Side-chain swaps in a nanobody against a Bacillota DUF1801 protein

The target was a DUF1801 domain-containing protein from Bacillota, or possibly one domain of it: MKKNEQNVHTYIQSFPAHVQVKLQKLREIIKQCDPDVEEKIAWGVPTFYDHGYLLQIAAYQTYIGFYTNPEALQHFEKRLAPYKTNHKNTTHLPLDVDIDETLIKDMVTYCVQMNRKKSK

The starting binder was a nanobody (VHH) of 123 residues: DVQLVESGGGLVQPGGSLRLSCAASGRTFSIYAMGWFRQAPGKEREFIGAIRVPEDEAYYALSEKGRFTISRDNSKNTLYLQMNSLRPEDTAVYYCAALAWLSSGSSDLKTYWGQGTLVTVSS

Here is the predicted structure of the unmutated complex.
């Protein structure tokens, strides 16, 4: 008998519908910015790789944690001012606020570029 | 430069409880998450659950059935795993883990592992 595999799809399906919509939107944006991205579950949450760690997302009761490298958070600090952050690697994306798609696209693209520069 | 020390493992009868502890030391300011994993004989290491620092809310593997509770001491870098209603299939080496960024000039994350503590559930 095949065992159920834990993957990003099954992770998203484990949440209420309104959370699923936001998680799926983030996943779609990440894949649009990086068609070569590898996605898997690491540390129990959706984790994205391209030439190393790219970012993670995790759903909580009132927000989605958006976890990037510290250089990305610092680079976007002014545009992240409306959000709660830990000023290191974590941005809280509240579940009751629409996703700022342009900001997310810019951040993911920056992370991809940073990873690919480091691997050269 | 992050050290993790687990304690609290041992032999317990089916239906029993154990509380595991994990103390972090060293460059603890770099810790991004702390969590618990386990590895049963002949199986791959599996994720149990974690807390993102400085959050207090734990999250668990989808397979977790609510018998285990993860908590963190607010004033310390100590993580706990409360295990209840233990069964023989919970027999494994339990590992504390920390996800931390590498020091000095790196933005990459690394997982640091404790030595593990053995939990045996048997009559």
């Amino acid at each position: 008998m095949k065992k159920n595999e834990q993957n990003v799809h099954t992770y998203i399906q484990s949440f209420p519908a309104h959370v699923q919509v936001k998680l799926q939107k983030l996943r779609e944006i990440i894949k649009q910015c990086d068609p070569d991205v590898e996605e898997k579950i690491a540390w129990g949450v959706p984790t994205f790789y391209d030439h190393g760690y790219l970012l993670q997302i995790a759903a909580y009761q009132t927000y989605i944690g958006f976890y990037t490298n510290p250089e990305a958070l610092q680079h976007f600090e002014k545009r992240l001012a409306p959000y709660k952050t830990n000023h290191k690697n974590t941005t809280h994306l509240p579940l009751d606020v629409d996703i700022d798609e342009t900001l997310i696209k810019d951040m993911v693209t920056y992370c991809v570029q940073m990873n690919r520069k480091k691997s050269k | 430069d992050v050290q993790l020390v687990e304690s609290g493992g041992g032999l317990v009868q089916p239906g029993g409880s154990l509380r595991l502890s994990c103390a972090a030391s060293g460059r603890t300011f770099s810790i991004y998450a702390m969590g618990w994993f386990r590895q049963a004989p002949g199986k791959e290491r599996e994720f149990i659950g974690a807390i993102r620092v400085p959050e207090d809310e734990a999250y668990y593997a989808l397979s977790e059935k609510g018998r285990f509770t993860i908590s963190r001491d607010n004033s310390k870098n100590t993580l706990y795993l409360q295990m209840n209603s233990l069964r023989p299939e919970d027999t494994a080496v339990y590992y504390c883990a920390a996800l931390a960024w590498l020091s000095s000039g790196s933005s990459d994350l690394k997982t640091y592992w404790g030595q593990g503590t053995l939990v045996t559930v048997s009559s």

Every structure and outcome here was computed, and none rests on a binding measurement. Residues are numbered sequentially along each chain, not by an antibody scheme.

The modelled site centred on W43, a tryptophan in a target loop. Around it the binder gathered A33 of CDR1, A50 of CDR2, A97, L99 and T111 of CDR3, and the framework residues F37 and F47, while binder Y59 hydrogen-bonded to its backbone. Another patch lay on the target's strands, where binder Y32 and R52 rested against target Y67, R52 hydrogen-bonded to target Q56, and binder E55 bonded to target H92. Elsewhere, binder L62, S107 and L109 met target Y11, K118 and Y53, respectively. Each mutant was built on the best design so far and compared with it.

The first mutant, A97W in CDR3, was predicted to bind far worse than the start. The alanine had sat directly against target W43, and with tryptophan in its place the model gave no reliable pose. There were thus no new contacts to interpret, but a large indole probably could not fit where a methyl group had met the target.

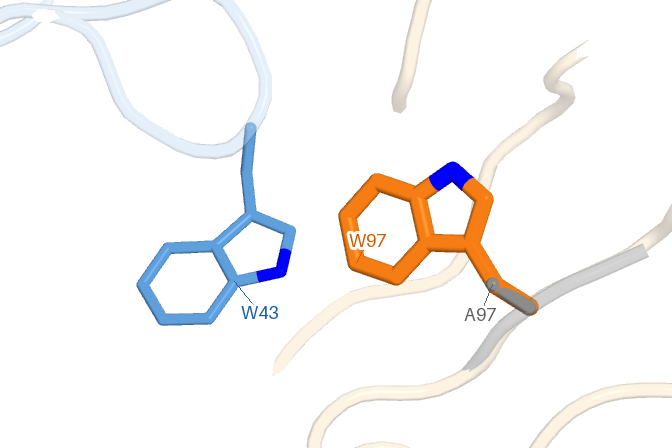
The A97W swap beside target W43, with the old side chain in gray, the new one in orange and the target in blue. Dashes in these pictures mark polar contacts in a single prediction; the text counts only contacts that most of the models share.

L99I, also in CDR3, was predicted to destabilize the complex. Isoleucine still touched target W43, as leucine had, and binder E55 even gained packing against target H92. The contacts did not explain the loss, though branching closer to the backbone may have suited the loop less well.

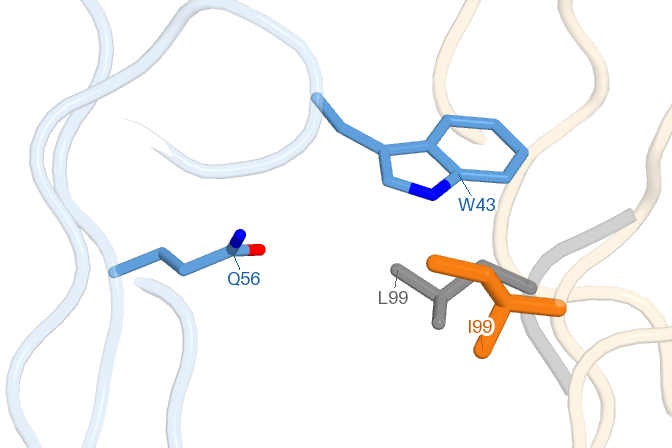
Binder L99I with target W43 and Q56.

With T111M, the nanobody was predicted to bind worse. This CDR3 threonine had both packed against target W43 and hydrogen-bonded to it, whereas methionine kept only the packing. The missing bond may have mattered, as may the cost of fitting a long, flexible side chain beside the ring.

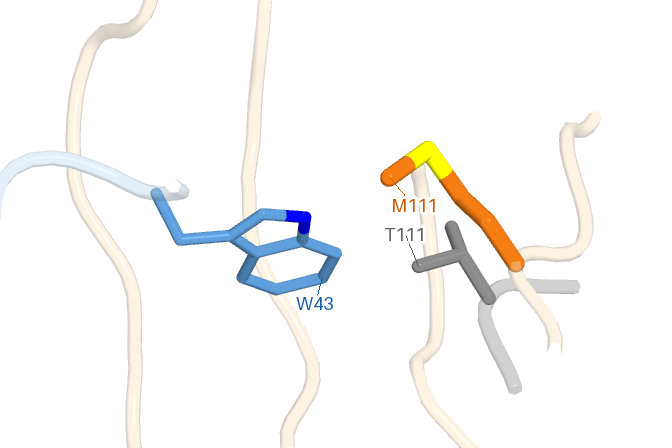
Binder T111M next to target W43.

L99K left predicted binding about the same. Lysine lay against target W43 in place of leucine, presumably using the hydrocarbon part of its side chain. Position 99 could therefore accept a charged residue, though it gained nothing from this one.

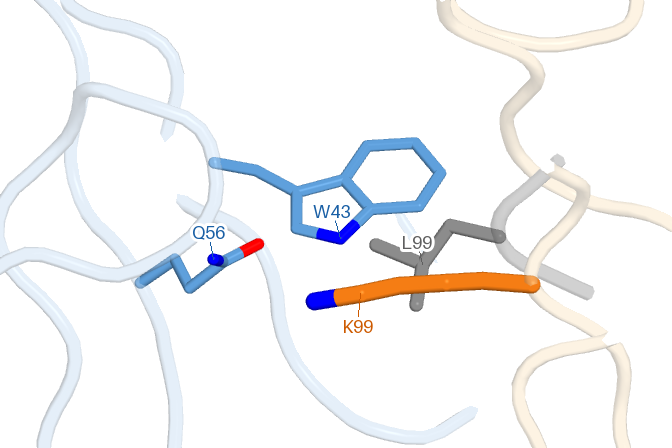
The L99K swap, shown with target W43 and Q56.

The T111S mutant was predicted to bind about as well as the start. Serine only grazed target W43, giving up the threonine's hydrogen bond and most of its packing. That suggested the bond was worth little, and that methionine's trouble had more to do with its own length or shape.

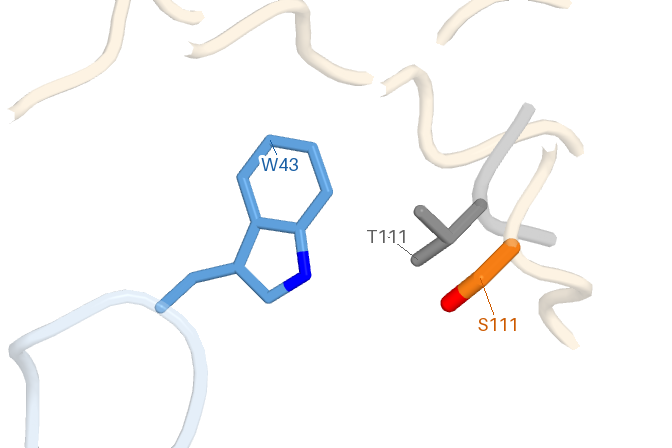
Binder T111S alongside target W43.

S107L in CDR3 made no appreciable difference to the predicted stability of the complex. The serine's hydrogen bond to target K118 gave way to leucine packing against target N69, M114 and K118. This looked like an even trade of polar for nonpolar contact, and the start remained the best design so far.

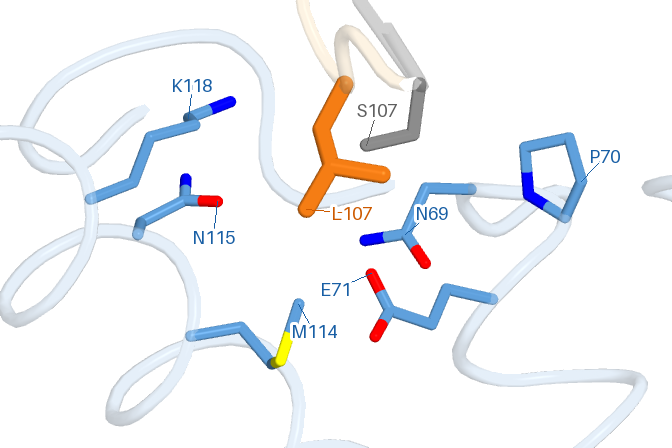
Binder S107L among target N69, P70, E71, M114, N115 and K118.

R52F in CDR2 was predicted to bind better and was carried forward. Arginine had hydrogen-bonded to target Q56 and leaned on target Y67, while phenylalanine packed against both. Nearby, binder Y32 picked up target Y53, the backbone of binder V53 bonded to target N89, and binder P54 met target K88. A rigid ring plausibly suited this strand surface better than a flexible, charged side chain that is costly to take out of water, although the neighbouring adjustments may have contributed.

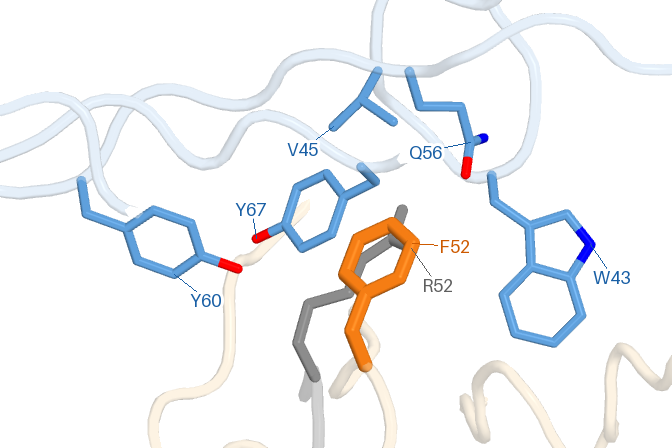
Binder R52F with target W43, V45, Q56, Y60 and Y67.

On that background, P54S was predicted to stabilize the complex, making R52F+P54S the best design so far. Proline had rested on target N86 and K88. Serine kept the N86 contact and both touched and hydrogen-bonded to target T90. Binder E55 gained packing on target Y60 and a bond to target Y63 while losing a bond to target N86. Binder Y32 moved from target Y53 to Y67, and the bond between binder V53 and target N89 disappeared. Besides supplying a hydroxyl, the swap probably let CDR2 settle differently once the proline ring no longer restrained it.

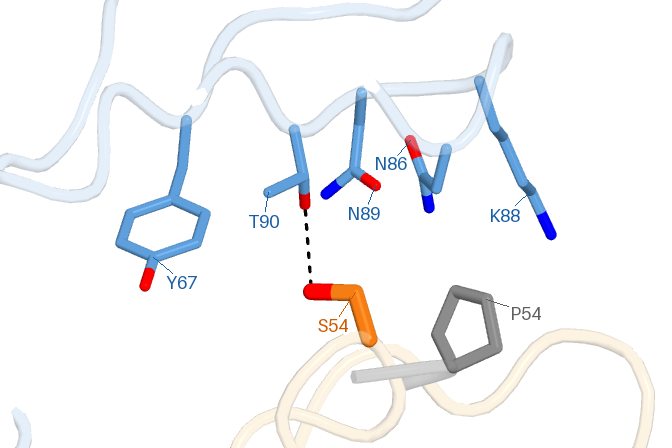
Binder P54S with target Y67, N86, K88, N89 and T90.

D108E in CDR3 was predicted to be essentially neutral. Aspartate had only brushed target H51 and G52, and the longer glutamate found no lasting partner. Binder E57 gained a contact with target Y60, without evident benefit, and the swap was not kept.

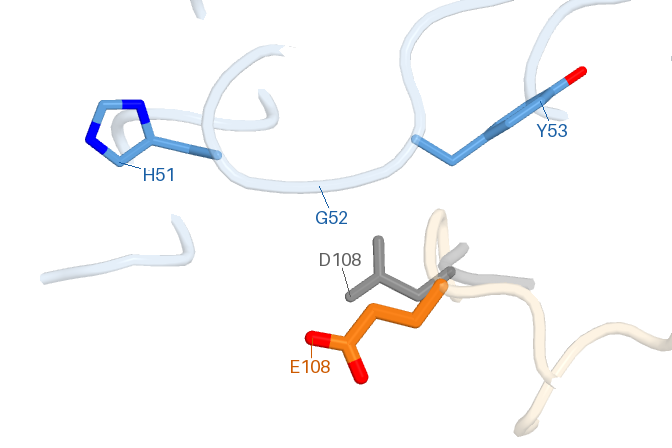
The D108E swap near target H51, G52 and Y53.

The CDR1 mutant A33I was predicted to bind better, and the best design so far became A33I+R52F+P54S. Both alanine and isoleucine touched target W43, but the larger hydrophobic side chain probably covered the indole more fully. Binder A50 lost its contact with that ring, as though isoleucine had taken over its share, and binder E57 came to rest on target Y60.

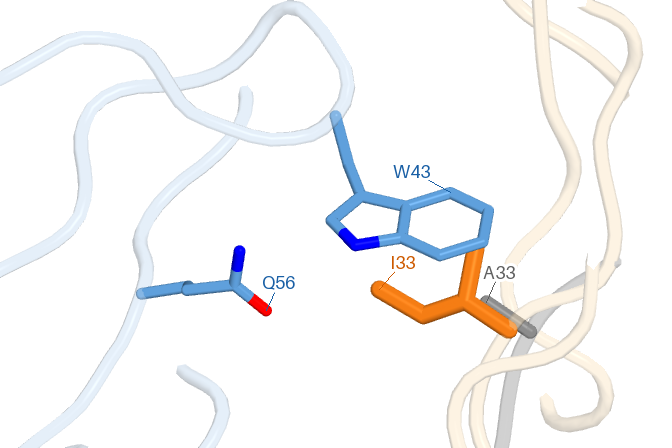
Binder A33I with target W43 and Q56.

Next door, Y32N had little effect on predicted binding. Tyrosine had hydrogen-bonded to target Q56 and packed against target Q56, Y67 and N89, whereas asparagine simply bonded to N89. Binder L62 also gained a contact with target Q6. Either the aromatic packing contributed less than its extent suggested, or the new contacts made up for it.

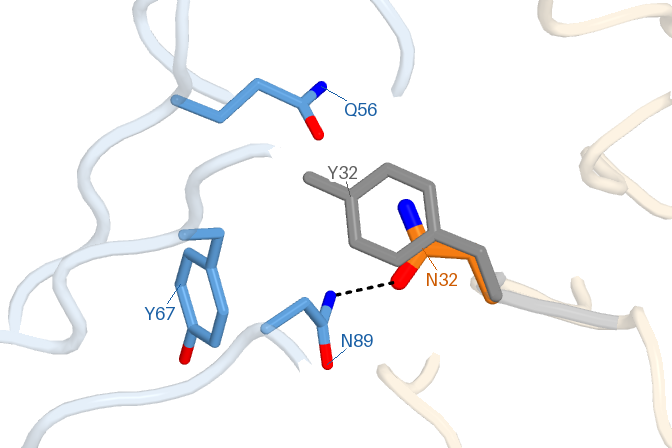
Binder Y32N with target Q56, Y67 and N89.

E55V in CDR2 was predicted to destabilize the complex severely. By this stage the glutamate lay against target Y60, Y63, Y67 and H92, and hydrogen-bonded to Y63, Y67 and H92. Valine retained only packing on Y60 and Y67. A carboxylate is a natural acceptor for tyrosine hydroxyls and a histidine NH, and a short hydrocarbon side chain has neither that chemistry nor the reach. Loss of this polar network was the likely cause.

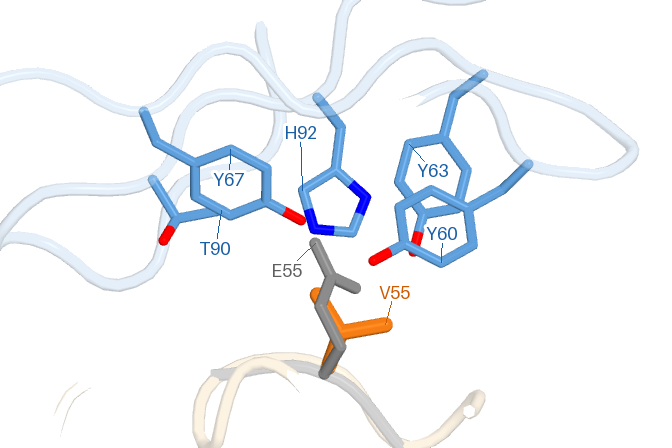
Binder E55V among target Y60, Y63, Y67, T90 and H92.

T111L was predicted to bind much like the best design so far. In that design the threonine made only glancing contact with target W43, and leucine packed against the ring more fully. Binder A50 also regained target W43, and binder L62 reached target Q6. As with serine, changing how much position 111 touched the tryptophan seemed to count for little, and threonine stayed.

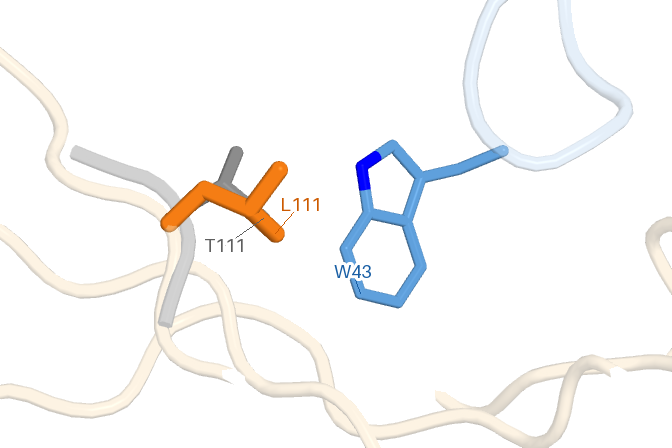
The T111L swap beside target W43.

With D108T, the predicted stability of the complex hardly moved. Neither aspartate nor threonine held a persistent contact with the target. Together with the glutamate result, this suggested that neither length nor negative charge mattered much at this peripheral position.

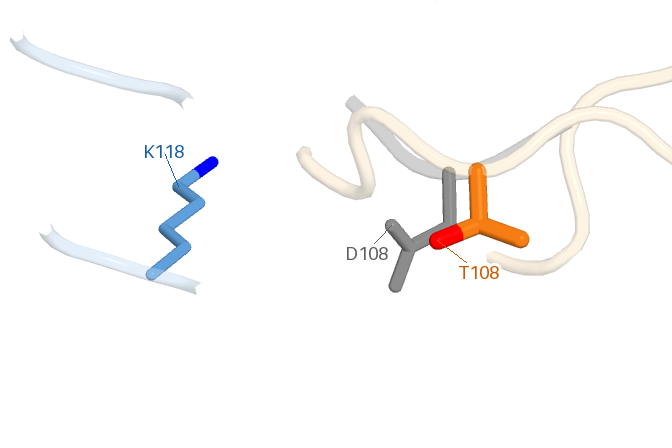
Binder D108T shown with target K118.

Y32Q was predicted to bind neither better nor worse to any clear degree, so tyrosine was retained. Glutamine gave up the ring's packing on target Q56, Y67 and N89, but kept the hydrogen bond to Q56 and added bonds to target Y53 and N89. Binder T111 also packed against target W43 again. As with asparagine, polar contacts appeared able to stand in for the ring without improving on it.

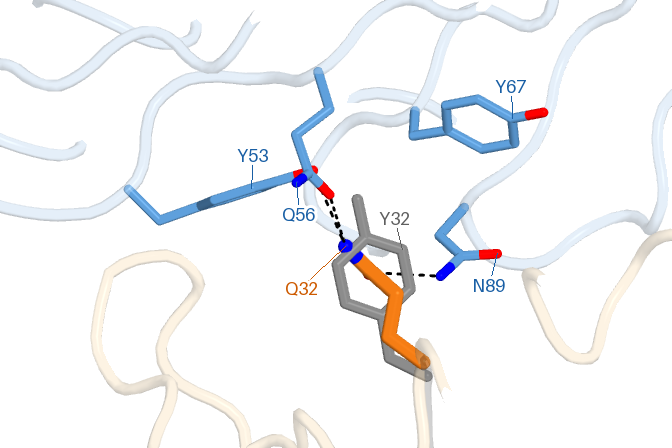
Binder Y32Q with target Y53, Q56, Y67 and N89.

F52R, which restored the starting residue, was predicted to bind worse and was dropped. Phenylalanine had been lying across target V45, Q56 and Y67. Arginine recovered its hydrogen bond to Q56 but packed only on Y67, and binder Y32 lost its own contact with that target tyrosine. The preference for the ring thus held in both backgrounds, supporting the idea that packing here was worth more than the bond.

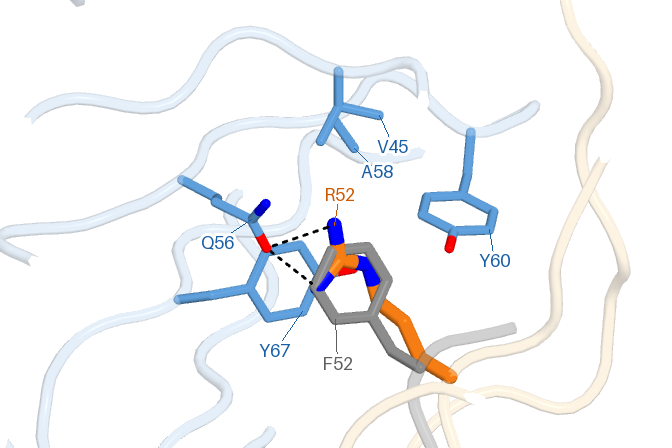
Binder F52R with target V45, Q56, A58, Y60 and Y67.

A97F was predicted to destabilize the complex and was not kept. Phenylalanine touched target W43, as alanine had, but binder Y32 came away from target Y67. The added bulk may have nudged the binder out of position, a reading consistent with the larger penalty for tryptophan in the starting design.

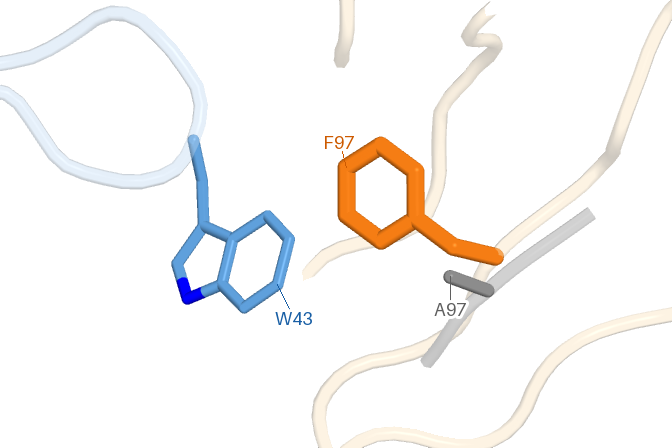
Binder A97F next to target W43.

The best design overall was A33I+R52F+P54S, which had a confidently modelled interface and was predicted to bind far better than the start: DVQLVESGGGLVQPGGSLRLSCAASGRTFSIYIMGWFRQAPGKEREFIGAIFVSEDEAYYALSEKGRFTISRDNSKNTLYLQMNSLRPEDTAVYYCAALAWLSSGSSDLKTYWGQGTLVTVSS

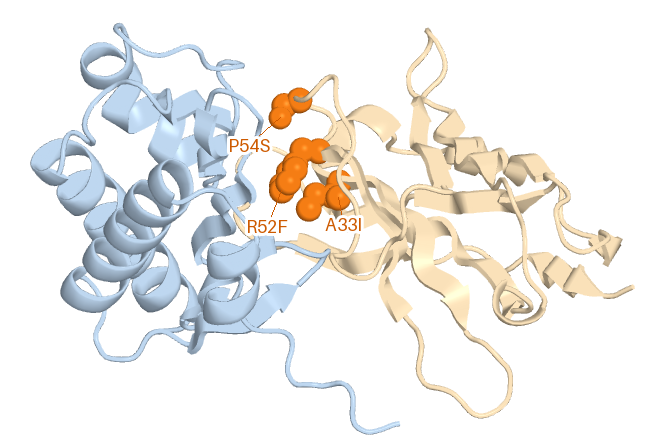
The whole final complex, with the target in pale blue, the binder in pale orange and the side chains changed by A33I+R52F+P54S as orange spheres.

Taken together, the predictions favored a close-fitting hydrophobic pocket around target W43. On the binder, that meant isoleucine over alanine at 33, a small residue at 97, and leucine or lysine over isoleucine at 99. Extra bulk helped at 33 and hurt at 97, although both began as alanines touching the same ring. Binder F37, F47 and Y59 also engaged this target loop, but they were never varied, so their individual worth remained untested.

On the target's strands and the adjoining loop, the predictions favored a CDR2 with phenylalanine at 52 across target V45, Q56 and Y67, serine at 54 within hydrogen-bonding reach of target T90, and glutamate at 55 to engage target Y63, Y67 and H92. The binder had more freedom elsewhere, since 32 accepted asparagine or glutamine, 107 leucine, 108 glutamate or threonine, and 111 serine or leucine, all without predicted gain. The choices to avoid were an aromatic residue at 97 and valine in place of the carboxylate at 55, along with arginine at 52, isoleucine at 99 and methionine at 111.